Scientist: The target is a PadR-like family transcriptional regulator from Methanomicrobia, with this sequence: MKEVWKFAPENGKERGFLTILILHSLDREPKSGYDLLKEIEEKTNGAWVPNKGTLYPILKSLEEEGQIQVKEIGKRSKRIYELTDSGRQTISDLRDKKEVSEARVNFFKKMHLEIFGEENISFINLMMDMRFYVEDLPAEKKEKAIGMISSTFEEIKRL

The starting design is an 87-residue minibinder: MEKYDVDKMTPEEVAELKEKMTKEAIEALKDLPDERIKEIVDAVMDALFDAHEEGKLPSKAVQMAGMITMYAGMGLLDLRYLERRKQ

Where does it sit?

Colleague: On a mostly helical site. The binder's second and third helices cover the target's hydrophobic F17, F107, F108, M111 and F116, with charged residues nearby. Every structure and outcome here is computed, and none is confirmed by experiment.

Scientist: Call the best design so far the baseline. I need a binder at least that good. Does E24→R clear the bar?

Colleague: Yes, it is predicted to match it. In the binder's first helix, E24 rests against target M1 and V4 and hydrogen-bonds to the M1 backbone. Arginine lies against target N45 instead, apparently an even trade. The baseline stays.

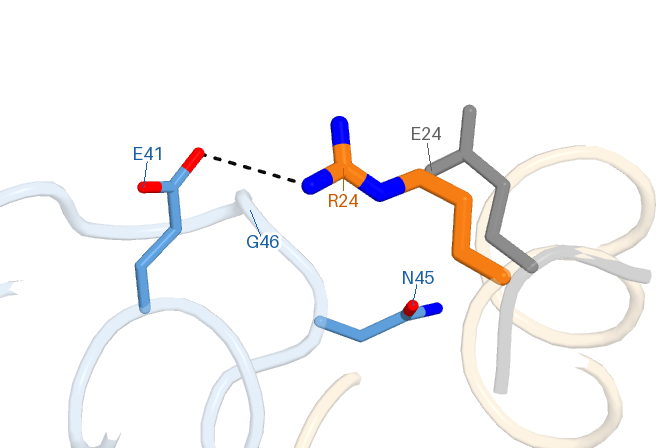
E24→R near target E41, N45 and G46, with the old side chain overlaid in gray, the new one in orange and target residues in blue. Only one of the repeated predictions is pictured each time, with dashes for its possible hydrogen bonds; only those that persist from model to model count as bonds in the text.

Scientist: Does Y71→Q retain, exceed or fall short of the baseline's binding?

Colleague: Its predicted binding falls short. Y71, in the binder's third helix, hydrogen-bonds to target H112 and packs against both H112 and M128. Glutamine only grazes H112. It can form hydrogen bonds too, but probably cannot fill the space the ring occupies. Tyrosine stays.

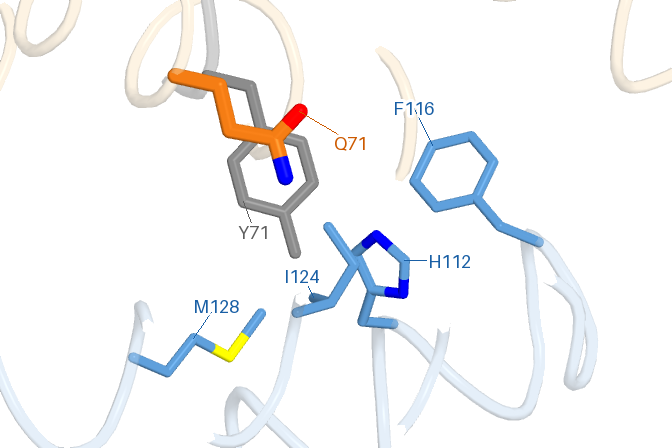
Y71→Q among target H112, F116, I124 and M128.

Scientist: Would a design with M74→W lose its grip?

Colleague: No, its grip is expected to tighten. Methionine at this third-helix position touches target R131, while tryptophan reaches both R131 and F132. The broad indole likely helps by lying along the arginine side chain while meeting an aromatic neighbour. This design becomes the baseline.

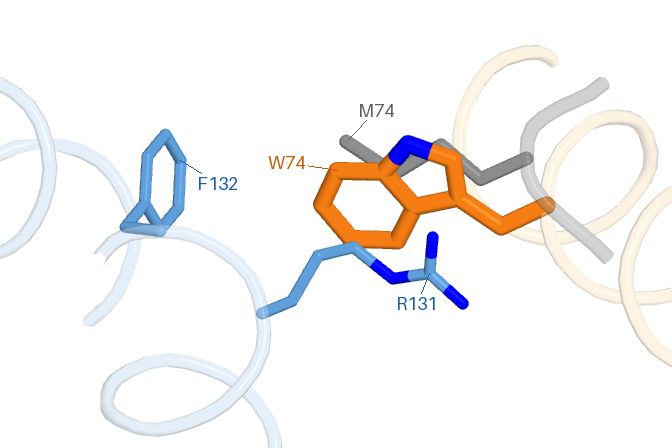
M74→W beside target R131 and F132.

Scientist: With W74 in place, how does E24→R alter recognition?

Colleague: Predicted recognition is essentially unchanged. Glutamate's packing against target M1 and V4 gives way to hydrogen bonds from arginine to the backbone of target E3 and N45. Meanwhile, binder K20 and M21 leave target V4, and binder R36 loses its salt bridge to target E42. Gains and losses may cancel, and the edit is not kept.

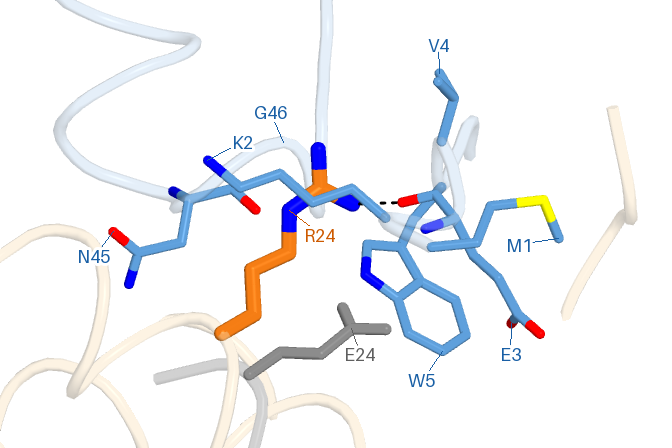
E24→R with target M1, E3, V4 and N45.

Scientist: Would you keep D50→E or drop it?

Colleague: Either way; modelled binding hardly moves. D50, in the binder's second helix, sits against target I20 and L94 and hydrogen-bonds to H24. The longer glutamate keeps that packing but loses the bond. The binder also shifts, pairing its R36 with target E39 instead of E42, so the interface may be absorbing the change by rearranging. The baseline retains D50.

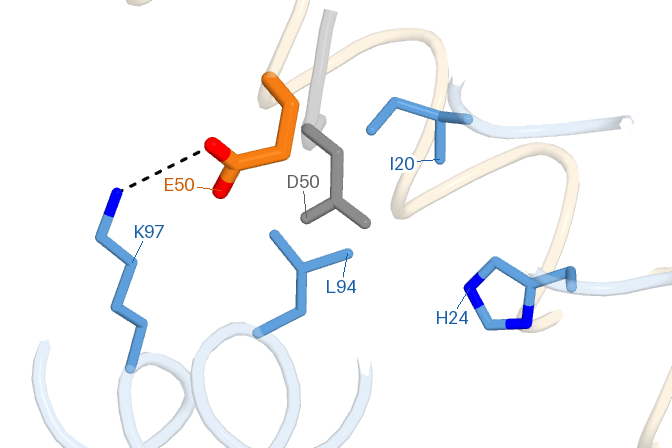
D50→E among target I20, H24, L94 and K97.

Scientist: Is binding enhanced by K38→R?

Colleague: No, it is predicted to be essentially unaltered. K38, on the second helix, forms a salt bridge with target E135. Arginine carries the same charge but finds no lasting partner, which suggests that the bridge contributes little. Lysine stays.

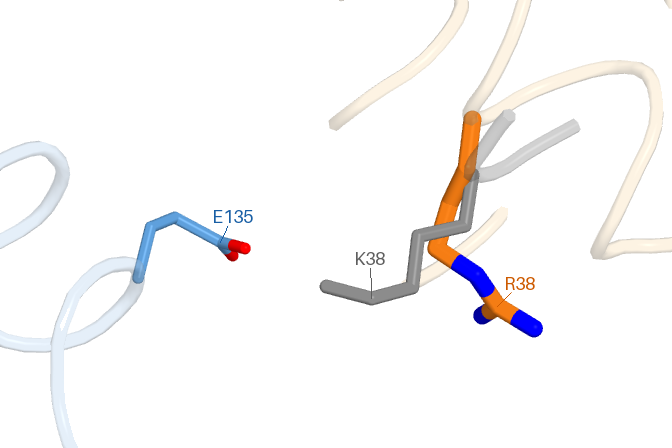
K38→R and target E135.

Scientist: Is R36→K at least as good as the baseline?

Colleague: Yes, the prediction puts them about level. This second-helix arginine pairs with target E42, whereas lysine makes no stable contact, and the binder shifts. Water competes well for exposed charges, which may be why losing the pair costs so little. The baseline is unchanged.

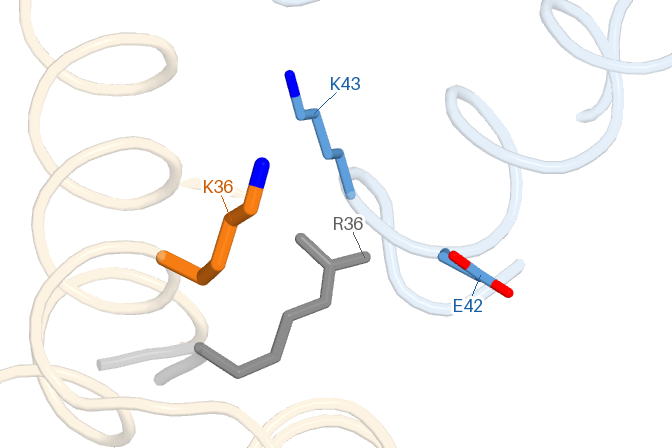
R36→K with target E42 and K43.

Scientist: Does Y81→E hold the baseline's binding, exceed it or fall below it?

Colleague: It is predicted to exceed it. Both side chains touch target I146 from the third helix, but glutamate also comes close to target E143. Like charges should repel, so its own contacts don't explain the gain. The benefit may come from its neighbours: binder L82 now meets target S150, and binder R85 bridges to E143 and rests on I146. The new baseline carries W74 and E81.

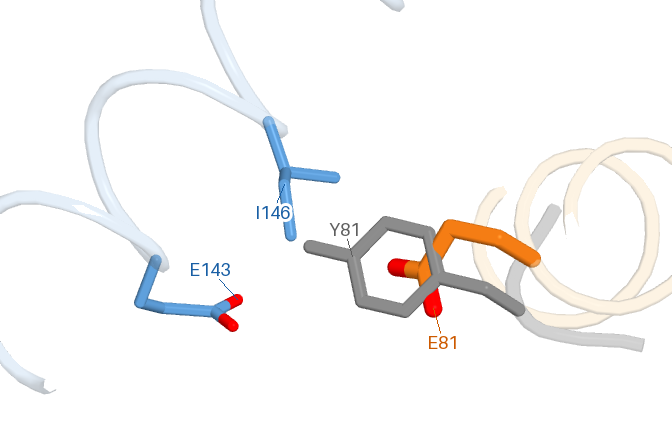
Y81→E beside target E143 and I146.

Scientist: Would D78→W loosen the binder's hold?

Colleague: Yes, the modelled hold weakens. D78, also on the third helix, forms a salt bridge with target R131. Tryptophan gives that up to lie against target I149 and S150. The added packing apparently cannot replace a charge partner for R131, the same residue that binder W74 leans on. D78 stays.

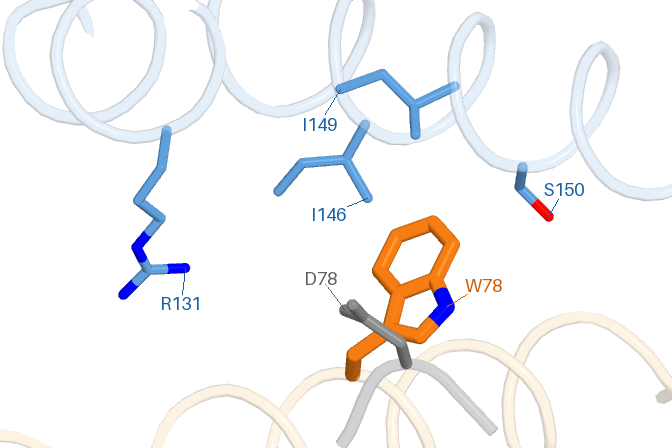
D78→W with target R131, I146, I149 and S150.

Scientist: What does M21→A do to recognition?

Colleague: Computed recognition stays about the same. Methionine in the first helix touches target V4, while alanine touches W5 next door. A long side chain seems unnecessary here, but trimming it brings no gain, so the edit is not carried forward.

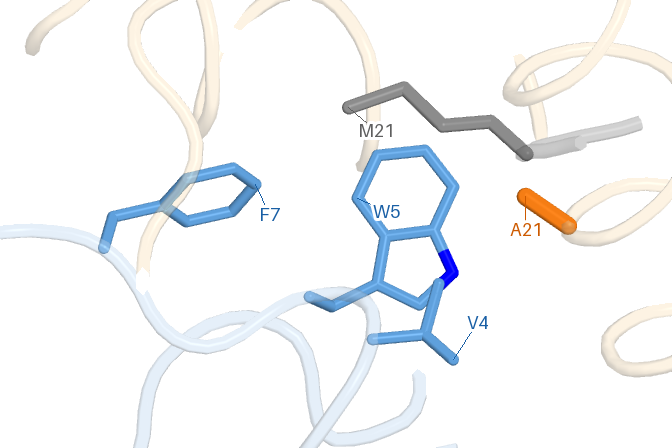
M21→A near target V4, W5 and F7.

Scientist: And A28→F, keep or drop?

Colleague: Either would do, since predicted binding is level. A28, in the first helix, makes a backbone hydrogen bond to target N45. Phenylalanine settles against target K43 instead, while some contacts elsewhere lapse, including the salt bridge from binder E54 to target K97. The bulk seems only to exchange contacts, and alanine stays.

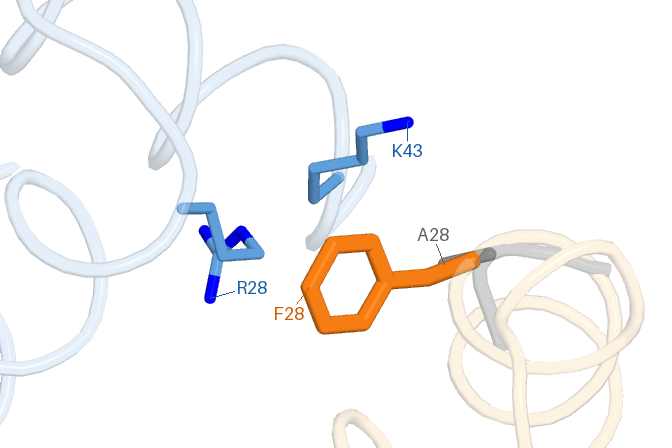
A28→F near target R28 and K43, with the old binder overlaid on the new pose.

Scientist: Does Q63→I enhance binding?

Colleague: No, it is expected to be much the same. Q63, on the third helix, lies against target M111, and isoleucine reaches both M111 and I115. A hydrophobic side chain suits those neighbours, but binder L48 loses contact with target F107 and M111, perhaps offsetting the benefit. The baseline keeps glutamine.

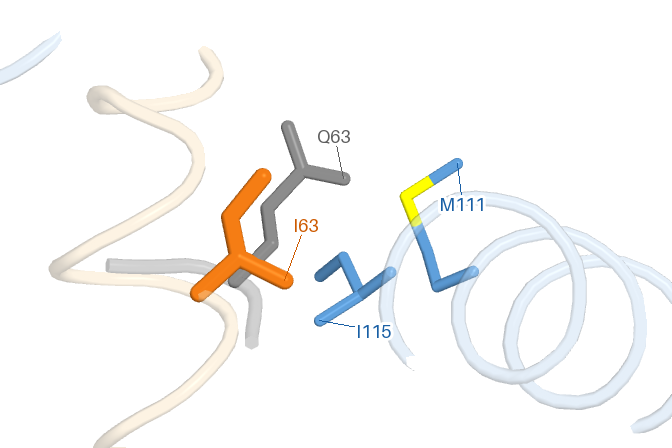
Q63→I beside target M111 and I115.

Scientist: Does K38→A meet the baseline's standard?

Colleague: Yes, it matches it in the prediction. Alanine cannot make lysine's salt bridge to target E135 and gains no steady contact in return. Together with the arginine design, this suggests that the bridge is dispensable. The baseline stands.

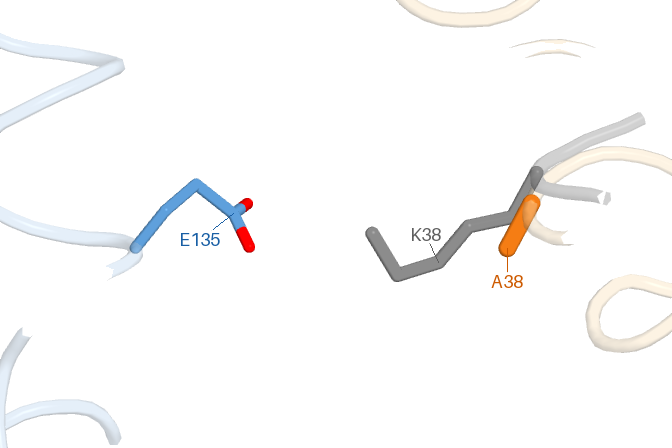
K38→A and target E135.

Scientist: Where does Q63→N land: above, level with or below the baseline?

Colleague: Far below it in predicted binding. Glutamine rests against target M111, but the asparagine design cannot be placed reliably on the target, so there are no new contacts to interpret. Since isoleucine is tolerated, the amide itself seems unnecessary. Asparagine may offer M111 too little nonpolar surface, though that is only a guess. The edit is dropped.

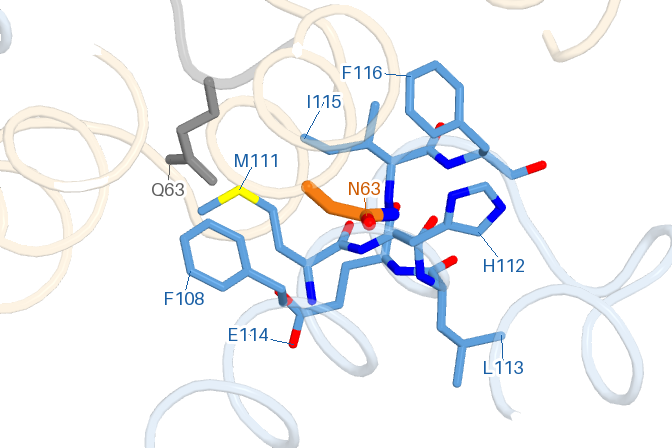
Q63→N laid onto the baseline's pose, with target F108, M111, H112, I115 and F116.

Scientist: Would A28→V cost the binder any grip?

Colleague: No, its predicted grip stays about the same. Alanine's backbone hydrogen bond to target N45 is lost, and valine merely brushes that residue. As with phenylalanine, the position seems tolerant of extra bulk. The edit is not adopted.

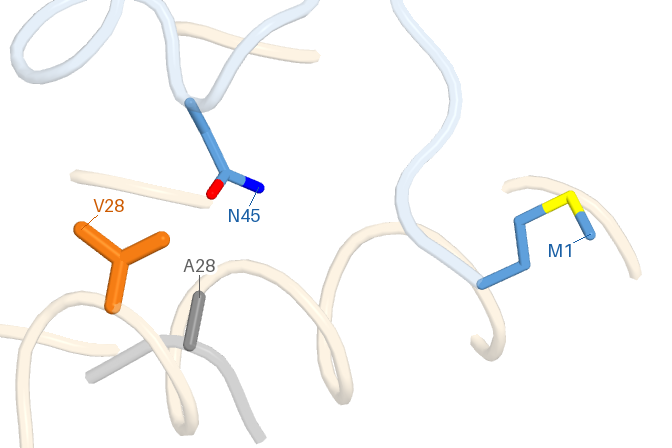
A28→V near target M1 and N45.

Scientist: Which design is best overall?

Colleague: The one carrying M74→W and Y81→E. It is predicted to bind far better than the start, and its interface is modelled with confidence. Its sequence is: MEKYDVDKMTPEEVAELKEKMTKEAIEALKDLPDERIKEIVDAVMDALFDAHEEGKLPSKAVQMAGMITMYAGWGLLDLRELERRKQ

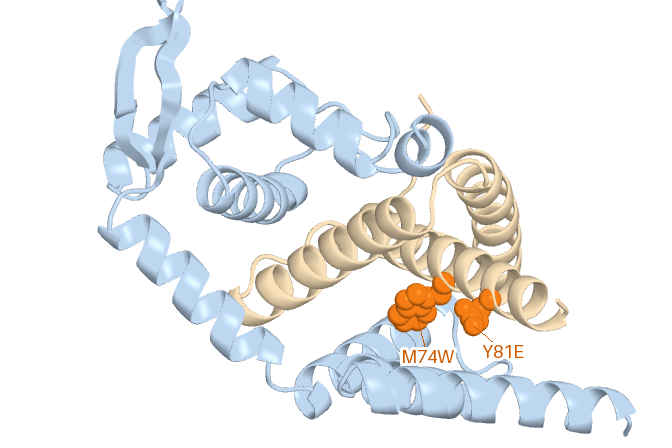
The final complex, with the target in pale blue, the binder in pale orange and binder W74 and E81 as orange spheres.

Scientist: So what does this target want from a binder?

Colleague: The predictions favor a hydrophobic core supported by well-placed polar partners. Binder M45, L48, F49 and M67 cover the patch around target F107, F108 and M111, although no edit tests them directly.

The edits that matter all fall on the third helix. There the predictions favor tyrosine at 71 for target H112 and M128, a large aromatic at 74 for R131 and F132, and aspartate at 78 to pair with R131. Glutamate beats tyrosine at 81, possibly by letting binder L82 and R85 engage. Position 63 accepts glutamine or isoleucine against target M111.

They disfavor glutamine at 71, tryptophan at 78 and, above all, asparagine at 63. The edits tried at binder positions 21, 24, 28, 36, 38 and 50 leave predicted binding about level, so a hydrogen bond or salt bridge seen in a model is not always one the interface depends on.